Biochemist: What is the starting design, and how does it sit on its target?

Structural biologist: It is a 67-residue minibinder against a galectin from Haemonchus placei, possibly one domain of that protein. Its strands pair with the target's through backbone hydrogen bonds, with hydrophobic side chains packed between them. All structures and binding outcomes here are computed predictions, not measurements.

Biochemist: For reference, the target reads: MKDFMEVYIPNQSSHQFNHRLPFTQVNFIECSGEATFNGFHYATECAIETLPHERKFPGGNWQVQTELIIFGIATGDSWTVELLGSGGNALFQFVAKYKEKVTVRNANIGGNWGNEEKTGQFPFQRDRGFELSLGLVASGINMLCNNARFGQFAHRTGSPLTDYQGIRISGDAKIVMVRYAKRP

And the binder, our first baseline: MTVRIPLPEDPDNTVFIIELDGNRYTIVVFADGRIYIFVRPNPDRPLVVDPEVDGDILRLHFRYERR

Predicted starting complex, target first:
């Protein structure tokens, strides 16, 4: 039994809320304050326990009206997200490199890696959880961290509406959850 | 406003999604007591959350940041 609760709140302070609190069990979450409550959704989804993690998209391919949202925290210097084709090639590879403060994007098409794309800001921080959102649009893959867009990767595969069939996550991260859900 | 949400007794990956003035909070609760709170902020009306534990209640107080 832990003697404390860990609560990770990205984008709020120079320190994540990480203090020791005596507790035996939390039975309720209570929300209060000035805001107007706009909605509530309760869901049960499988936690990701180990990396590497690999899953086929529901329905066989990545749909334009769905969010692919990766909730995680870095545990070392680098982690990788790959969108896989039917042959298992990374039709999109995204690498976060914390020492270099760069995200590296590329694709393996027909067994050949193309040119790396490293442009844009590095939106991740070592001590903070992140929400990486990948959005499929006709021109490419939009990349957002905590709902702030930091780049787009133009498709290199010939049929992007059908070719992305799975996701693989690996490297130095704790991935709390991956959501593949329709956009509201 | 005040809303109290009961947690399931044995969650592996219980998820609550709460929307407050266009801010989306995703709260992931593990059975071992870890709680992760992820935010998609509304850039026009961002909120600050102050967490506190009171017995068996995790209290999340939401306020607007003053300039």
């Amino acid at each position: 039994m832990k003697d404390f609760m860990e609560v990770y709140i990205p984008n709020q302070s120079s320190h994540q809320f990480n203090h020791r609190l005596p507790f035996t069990q939390v039975n309720f979450i209570e929300c209060s304050g000035e805001a107007t409550f706009n909605g509530f959704h309760y869901a049960t989804e499988c936690a990701i326990e180990t990396l590497p993690h690999e899953r086929k998209f529901p329905g066989g391919n990545w749909q334009v009206q769905t969010e692919l949202i990766i909730f995680g925290i870095a545990t070392g210097d680098s982690w990788t997200v790959e969108l896989l084709g039917s042959g298992g090639n990374a039709l999109f590879q995204f690498v976060a490199k914390y020492k270099e403060k760069v995200t590296v994007r590329n694709a393996n098409i027909g067994g050949n890696w193309g040119n790396e794309e490293k442009t844009g800001q590095f939106p991740f921080q070592r001590d903070r959880g992140f929400e990486l959102s990948l959005g499929l649009v006709a021109s490419g893959i939009n990349m957002l961290c905590n709902n702030a867009r930091f780049g787009q990767f133009a498709h290199r595969t010939g049929s992007p509406l059908t070719d992305y069939q799975g996701i693989r996550i690996s490297g130095d991260a704790k991935i709390v959850m991956v959501r593949y859900a329709k956009r509201p | 406003m005040t809303v109290r949400i009961p947690l399931p007794e044995d969650p592996d990956n219980t998820v609550f999604i709460i929307e407050l003035d266009g801010n989306r909070y995703t709260i992931v609760v593990f059975a071992d007591g870890r709680i992760y709170i992820f935010v998609r902020p509304n850039p026009d009306r961002p909120l600050v959350v102050d967490p506190e534990v009171d017995g068996d209640i995790l209290r999340l107080h939401f306020r607007y940041e003053r300039r």

Is the variant with p.Phe38Ile and p.Leu60Tyr predicted to bind worse than that baseline?

Structural biologist: Yes, far worse. Originally, binder strand residues Phe38 and Leu60 rest against target Phe71 and Ile29, respectively. The variant cannot be placed reliably, so neither substitution can be singled out.

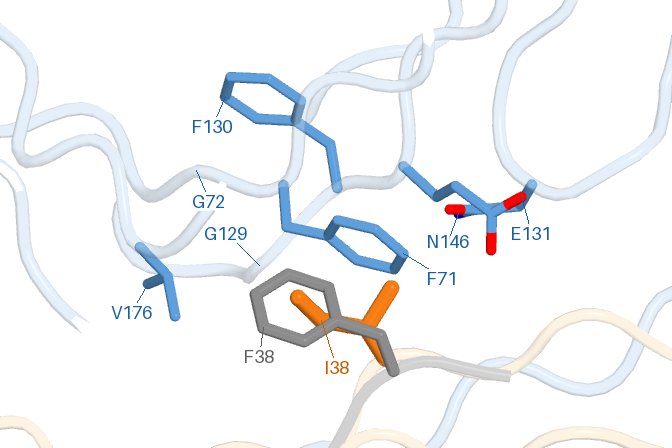
Binder p.Phe38Ile near target Phe71, Phe130 and Val176, with the old side chain gray, the new orange and target residues blue. Dashes in these pictures mark polar contacts in a single prediction; only those that persist from model to model count as bonds in the text.

Biochemist: After p.Thr14Ser and p.Glu19Asp, is predicted binding more or less avid?

Structural biologist: More avid, it seems, so this becomes the baseline. Both strand residues shrink: Ser14 only grazes target Tyr42, where threonine packed, while Asp19 keeps the backbone bonds to target Asn38 and Gly39. Those contacts don't explain the gain.

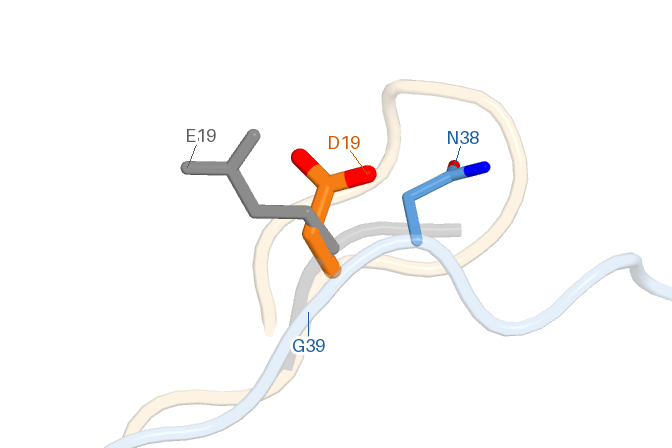
Binder p.Glu19Asp beside target Asn38 and Gly39.

Biochemist: Your verdict on p.Ala31Asp with p.Val53Ile: help, hindrance or neither?

Structural biologist: A large predicted help, and both carry forward. Binder loop position 31 has no steady contact before or after. On its strand, Val53 met target Leu21, whereas Ile53 reaches target Met5, Val7 and Phe17. The extra carbon may fill that hydrophobic patch better, though its effect isn't isolated.

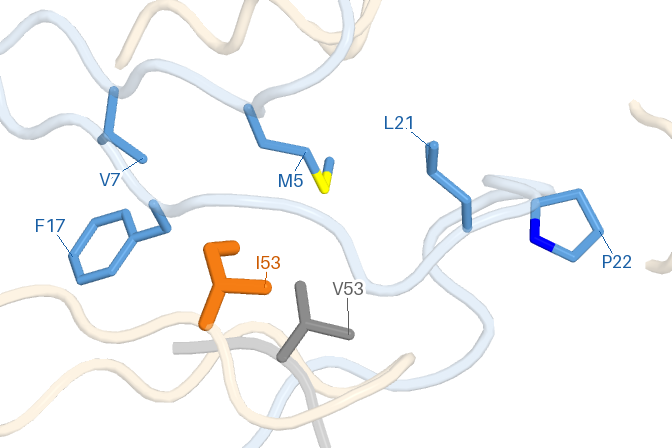
Binder p.Val53Ile among target Met5, Val7, Phe17 and Leu21.

Biochemist: Consider p.Ile17Gly with p.Asp32Gly. Do they raise, lower or preserve predicted binding?

Structural biologist: They lower it sharply. Binder position 17 keeps its backbone bond to target His41 but loses its packing against target Ala43, and glycine may also loosen the strand. Binder loop position 32 makes only glancing contacts either way.

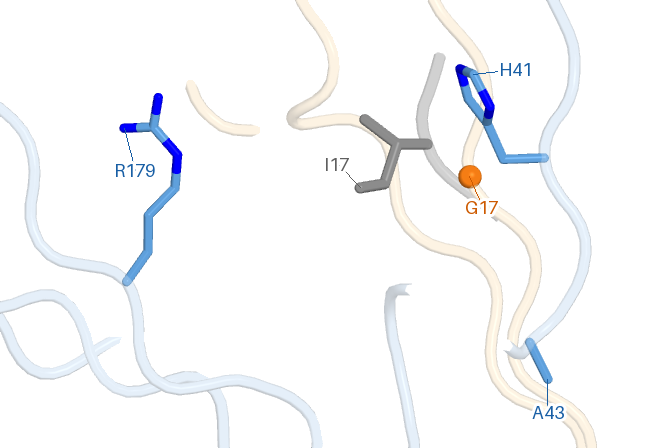
Binder p.Ile17Gly near target His41, Ala43 and Arg179.

Biochemist: Is the p.Ile5Met and p.Pro11Val variant worse than the baseline?

Structural biologist: Yes, it is predicted to bind worse. Met5, in the binder's first strand, loses isoleucine's packing against target Phe37 and Phe40, perhaps because a flexible, unbranched chain fits less snugly. Binder loop position 11 merely brushes the target in both.

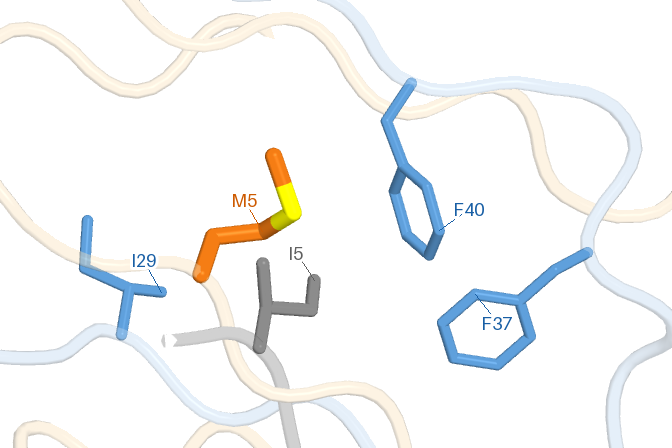
Binder p.Ile5Met near target Ile29, Phe37 and Phe40.

Biochemist: With p.Leu20Phe and p.Leu47Met, does the binder hold more or less avidly?

Structural biologist: Less avidly, the prediction says. On the binder's strands, Phe20 keeps leucine's contacts with target Ala35 and Phe37 and adds Thr36, but Met47 only skims target Ala35, where leucine packed. Binder Met1 also shifts, so the new shapes may disturb their neighbors.

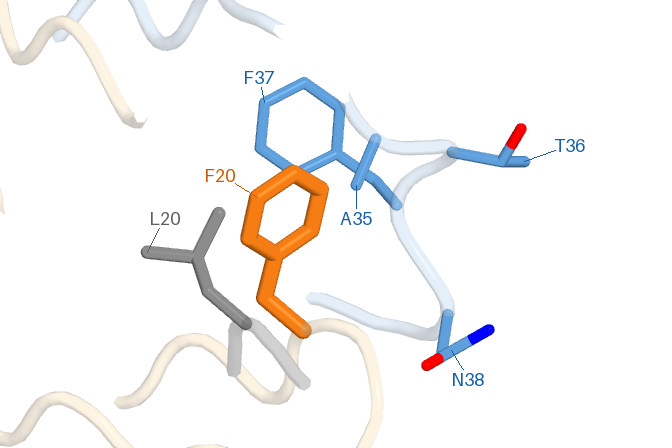
Binder p.Leu20Phe beside target Ala35, Thr36 and Phe37.

Biochemist: Are p.Ile17Asn and p.Ile35Phe a help or a hindrance?

Structural biologist: A major predicted hindrance. In the baseline, binder strand residue Ile35 lies against target Met5 and Val7, and Ile17 against target Ala43. Added bulk or polarity might disrupt these spots, but no dependable arrangement emerges to show how.

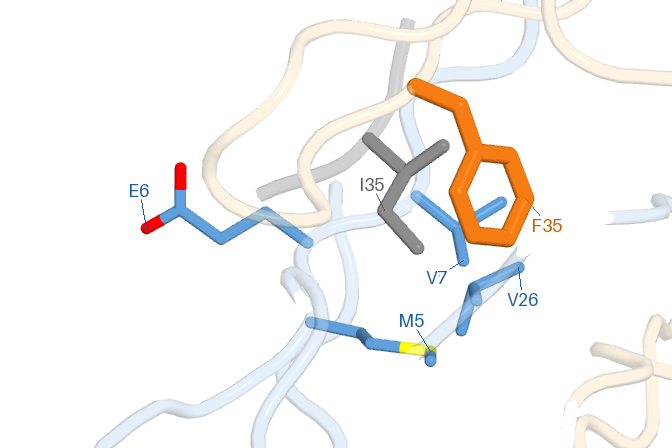
Binder p.Ile35Phe near target Met5, Glu6 and Val7.

Biochemist: Take p.Phe16Tyr with p.Asp31Ile. What happens to predicted binding?

Structural biologist: It falls. Binder strand residue Tyr16 meets target Ile29, Phe40 and Tyr42, as phenylalanine did, though its hydroxyl may suit that greasy setting poorly. Ile31 gains only faint contacts, so the cause is unclear.

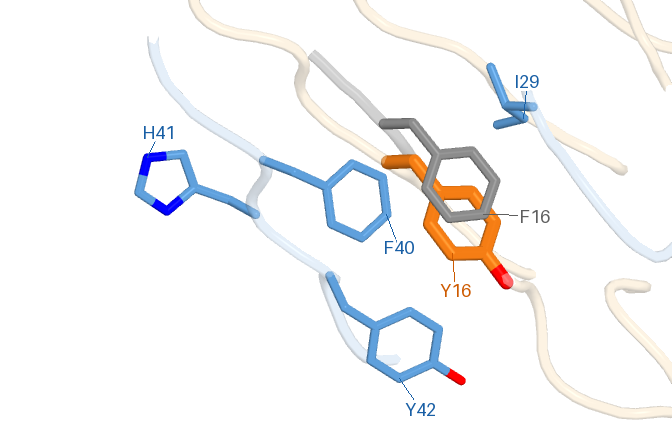
Binder p.Phe16Tyr among target Ile29, Phe40 and Tyr42.

Biochemist: Is the variant carrying p.Pro6Phe and p.Ile53Trp worse than the baseline?

Structural biologist: Yes, its predicted binding is much weaker. Binder strand position 6 still leans on target Phe28. Trp53 keeps target Met5 and Val7 but trades Phe17 for Leu21 and Val26. Packing is lost elsewhere, suggesting tryptophan may be too bulky, though losing proline could also matter.

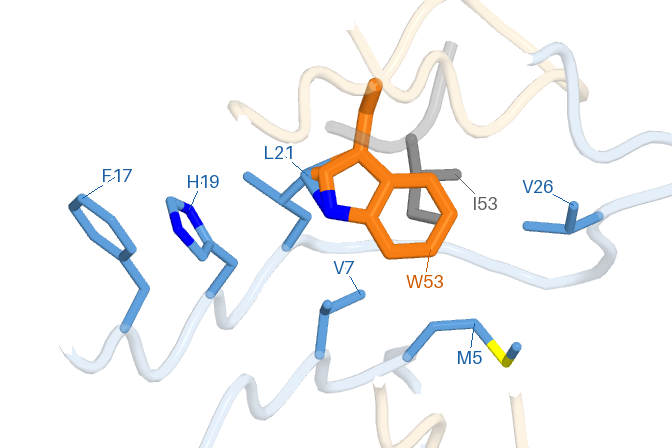
Binder p.Ile53Trp among target Met5, Val7, Phe17, Leu21 and Val26.

Biochemist: After p.Leu7Tyr and p.Gly33Glu, is binding more or less avid?

Structural biologist: Far less avid, as modelled. Binder loop residue Tyr7 keeps leucine's contacts with target Val26 through Ile29, and strand residue Glu33 keeps glycine's backbone bond to target Glu6. Crowding or charge repulsion is conceivable, but these unchanged contacts don't explain it.

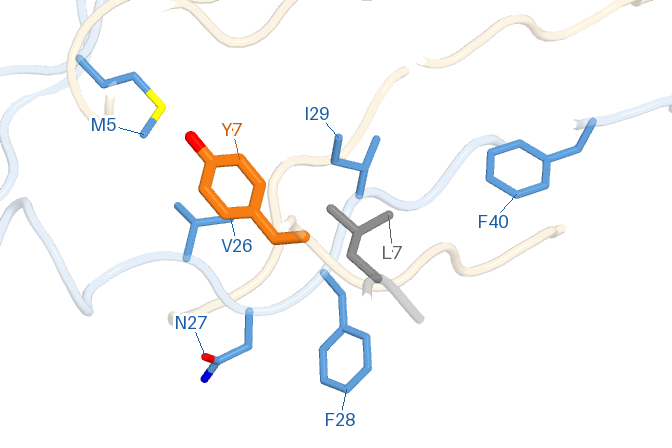
Binder p.Leu7Tyr beside target Val26, Asn27, Phe28 and Ile29.

Biochemist: What is your verdict on p.Ile18Val with p.Ile53Ser?

Structural biologist: A predicted hindrance. Binder strand residue Val18 retains isoleucine's contacts with target Cys31 and Phe37. Ser53 gives up target Met5, Val7 and Phe17 and scarcely reaches Leu21, so it is probably too small and polar.

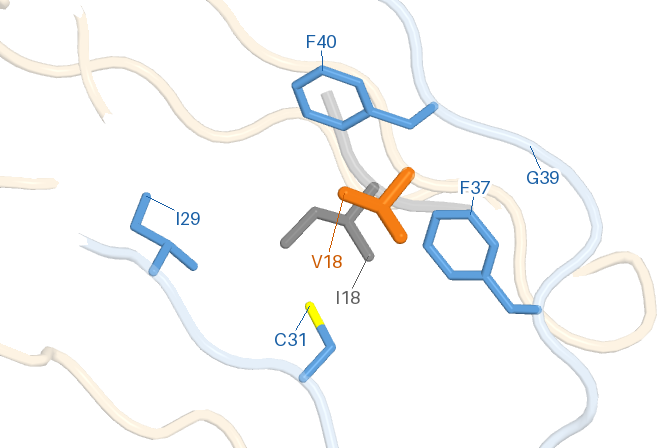
Binder p.Ile18Val near target Cys31, Phe37 and Phe40.

Biochemist: Consider p.Asp10Asn with p.Thr26Met. Do they raise, lower or preserve predicted binding?

Structural biologist: They raise it, giving a new baseline. Binder loop position 10 still has no steady contact. Strand residue Met26 meets target Phe71, as threonine did, and binder Val15 and Val28 now join it. A more hydrophobic cluster around that ring may help, though the removed charge could contribute.

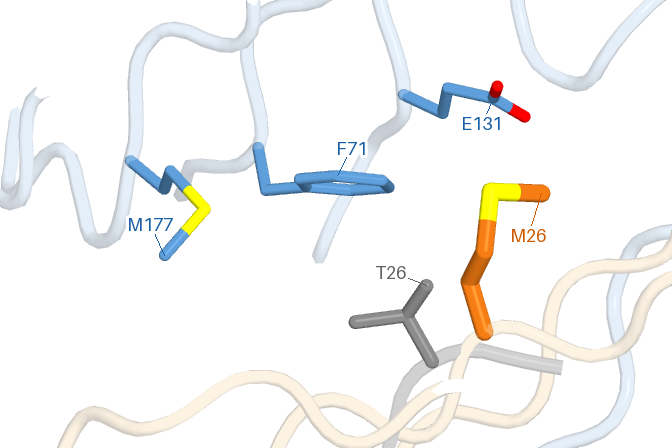
Binder p.Thr26Met near target Phe71, Glu131 and Met177.

Biochemist: Is the p.Ile35Ala and p.Arg59Tyr variant worse than this baseline?

Structural biologist: Yes, it is expected to bind worse. Binder Ala35 loses the packing against target Met5 and the backbone bonding to target Tyr8. Strand residue Tyr59 touches target Glu30 but cannot form arginine's salt bridge. Either loss could be responsible.

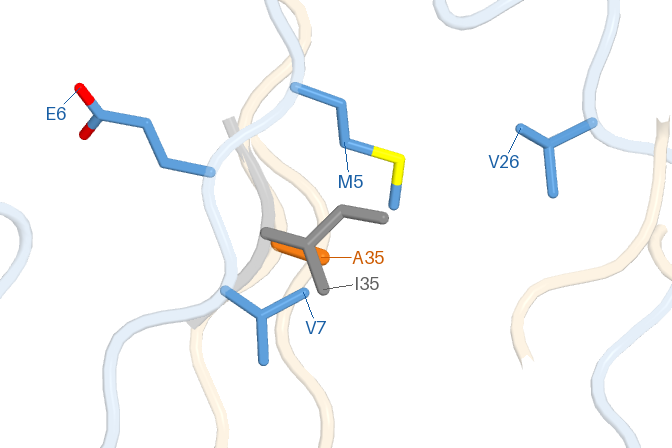
Binder p.Ile35Ala near target Met5, Glu6 and Val7.

Biochemist: With p.Ile53Ser and p.Tyr64Leu, is predicted binding more or less avid?

Structural biologist: Much less avid. Binder Ser53 again loses hydrophobic packing, here against target Val7 and Leu21. In the binder's last strand, Leu64 loses tyrosine's packing and backbone hydrogen bond with target Glu34, which may compound the damage.

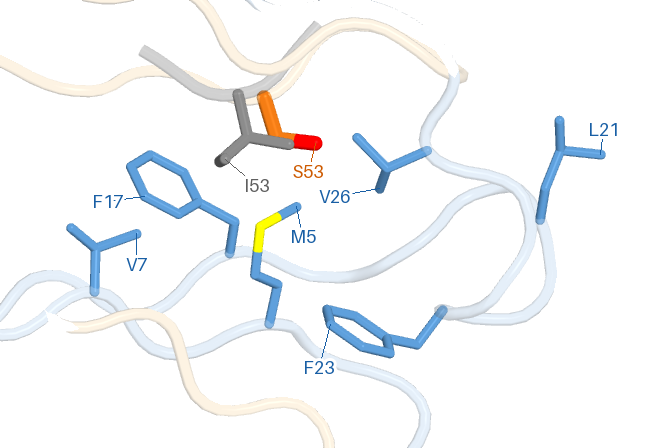
Binder p.Ile53Ser near target Met5, Val7 and Leu21.

Biochemist: Do p.Pro8Ser and p.Glu9Arg help, hinder or do neither?

Structural biologist: They are a large predicted hindrance. In this binder loop, Pro8 rested on target Tyr42 and the Glu9 backbone bonded to target Gln25. Neither replacement holds a steady contact, perhaps because proline's rigidity shaped the loop.

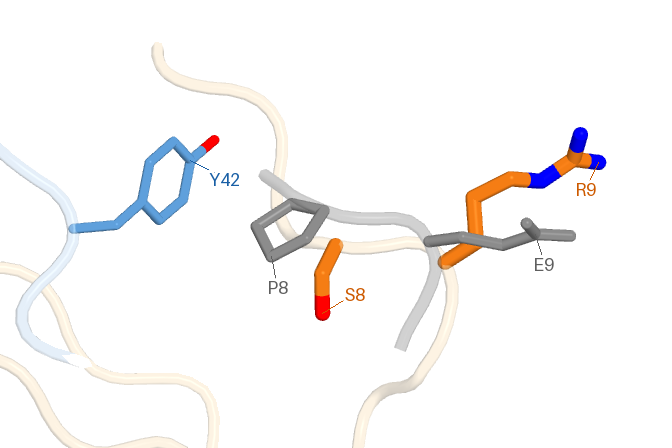
Binder p.Pro8Ser and p.Glu9Arg near target Tyr42.

Biochemist: Consider p.Ile18Glu with p.Asp56Glu. Which way does predicted binding move?

Structural biologist: Steeply down. Binder Glu18 gains a backbone bond to target Asn38 but loses isoleucine's packing against target Cys31 and Phe37, a site that probably tolerates charge poorly. Binder loop residue Glu56 keeps aspartate's hydrogen bonds to target Asn27 and Phe28.

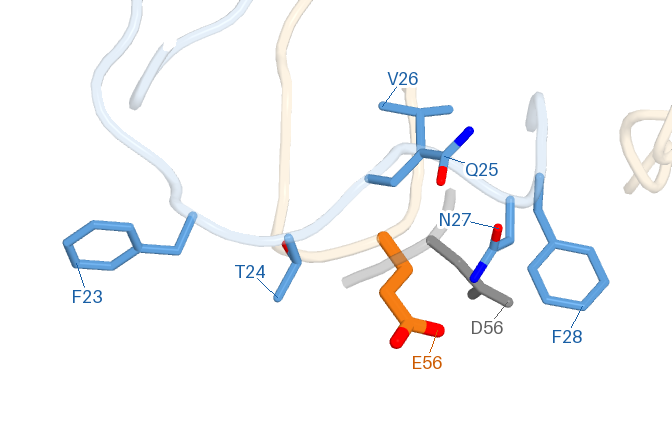
Binder p.Asp56Glu beside target Thr24, Asn27 and Phe28.

Biochemist: Which design comes out best overall?

Structural biologist: The one combining p.Asp10Asn, p.Thr14Ser, p.Glu19Asp, p.Thr26Met, p.Ala31Asp and p.Val53Ile. It is predicted to bind far better than the start, with a confidently modelled interface in which binder Asp31 now forms a salt bridge with target Lys174.

Its sequence is: MTVRIPLPENPDNSVFIIDLDGNRYMIVVFDDGRIYIFVRPNPDRPLVVDPEIDGDILRLHFRYERR

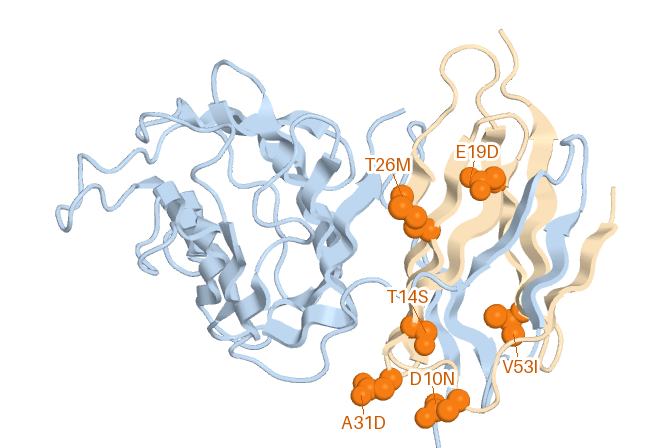
The final complex, with the target pale blue, the binder pale orange and side chains that differ from the start as orange spheres.

Biochemist: So what does this target want from a binder?

Structural biologist: The predictions favor paired strands with closely fitted hydrophobic side chains, although substitutions came in pairs, so individual preferences are inferred. Binder Ile5, Phe16 and Ile18 cover the target's Ile29, Cys31, Phe37 and Phe40 surface, while Ile17 meets target Ala43. Binder Ile35 and Ile53 suit the patch around target Met5, Val7 and Leu21, and binder Met26 and Phe38 lie against target Phe71.

The favored designs also keep binder Pro8 against target Tyr42, binder Arg59 paired with target Glu30, and binder Tyr64 beside target Glu34. The predictions argue against small or polar replacements for isoleucine at binder positions 17, 35 and 53, charge at 18, and larger aromatics at 7, 20, 35 and 53.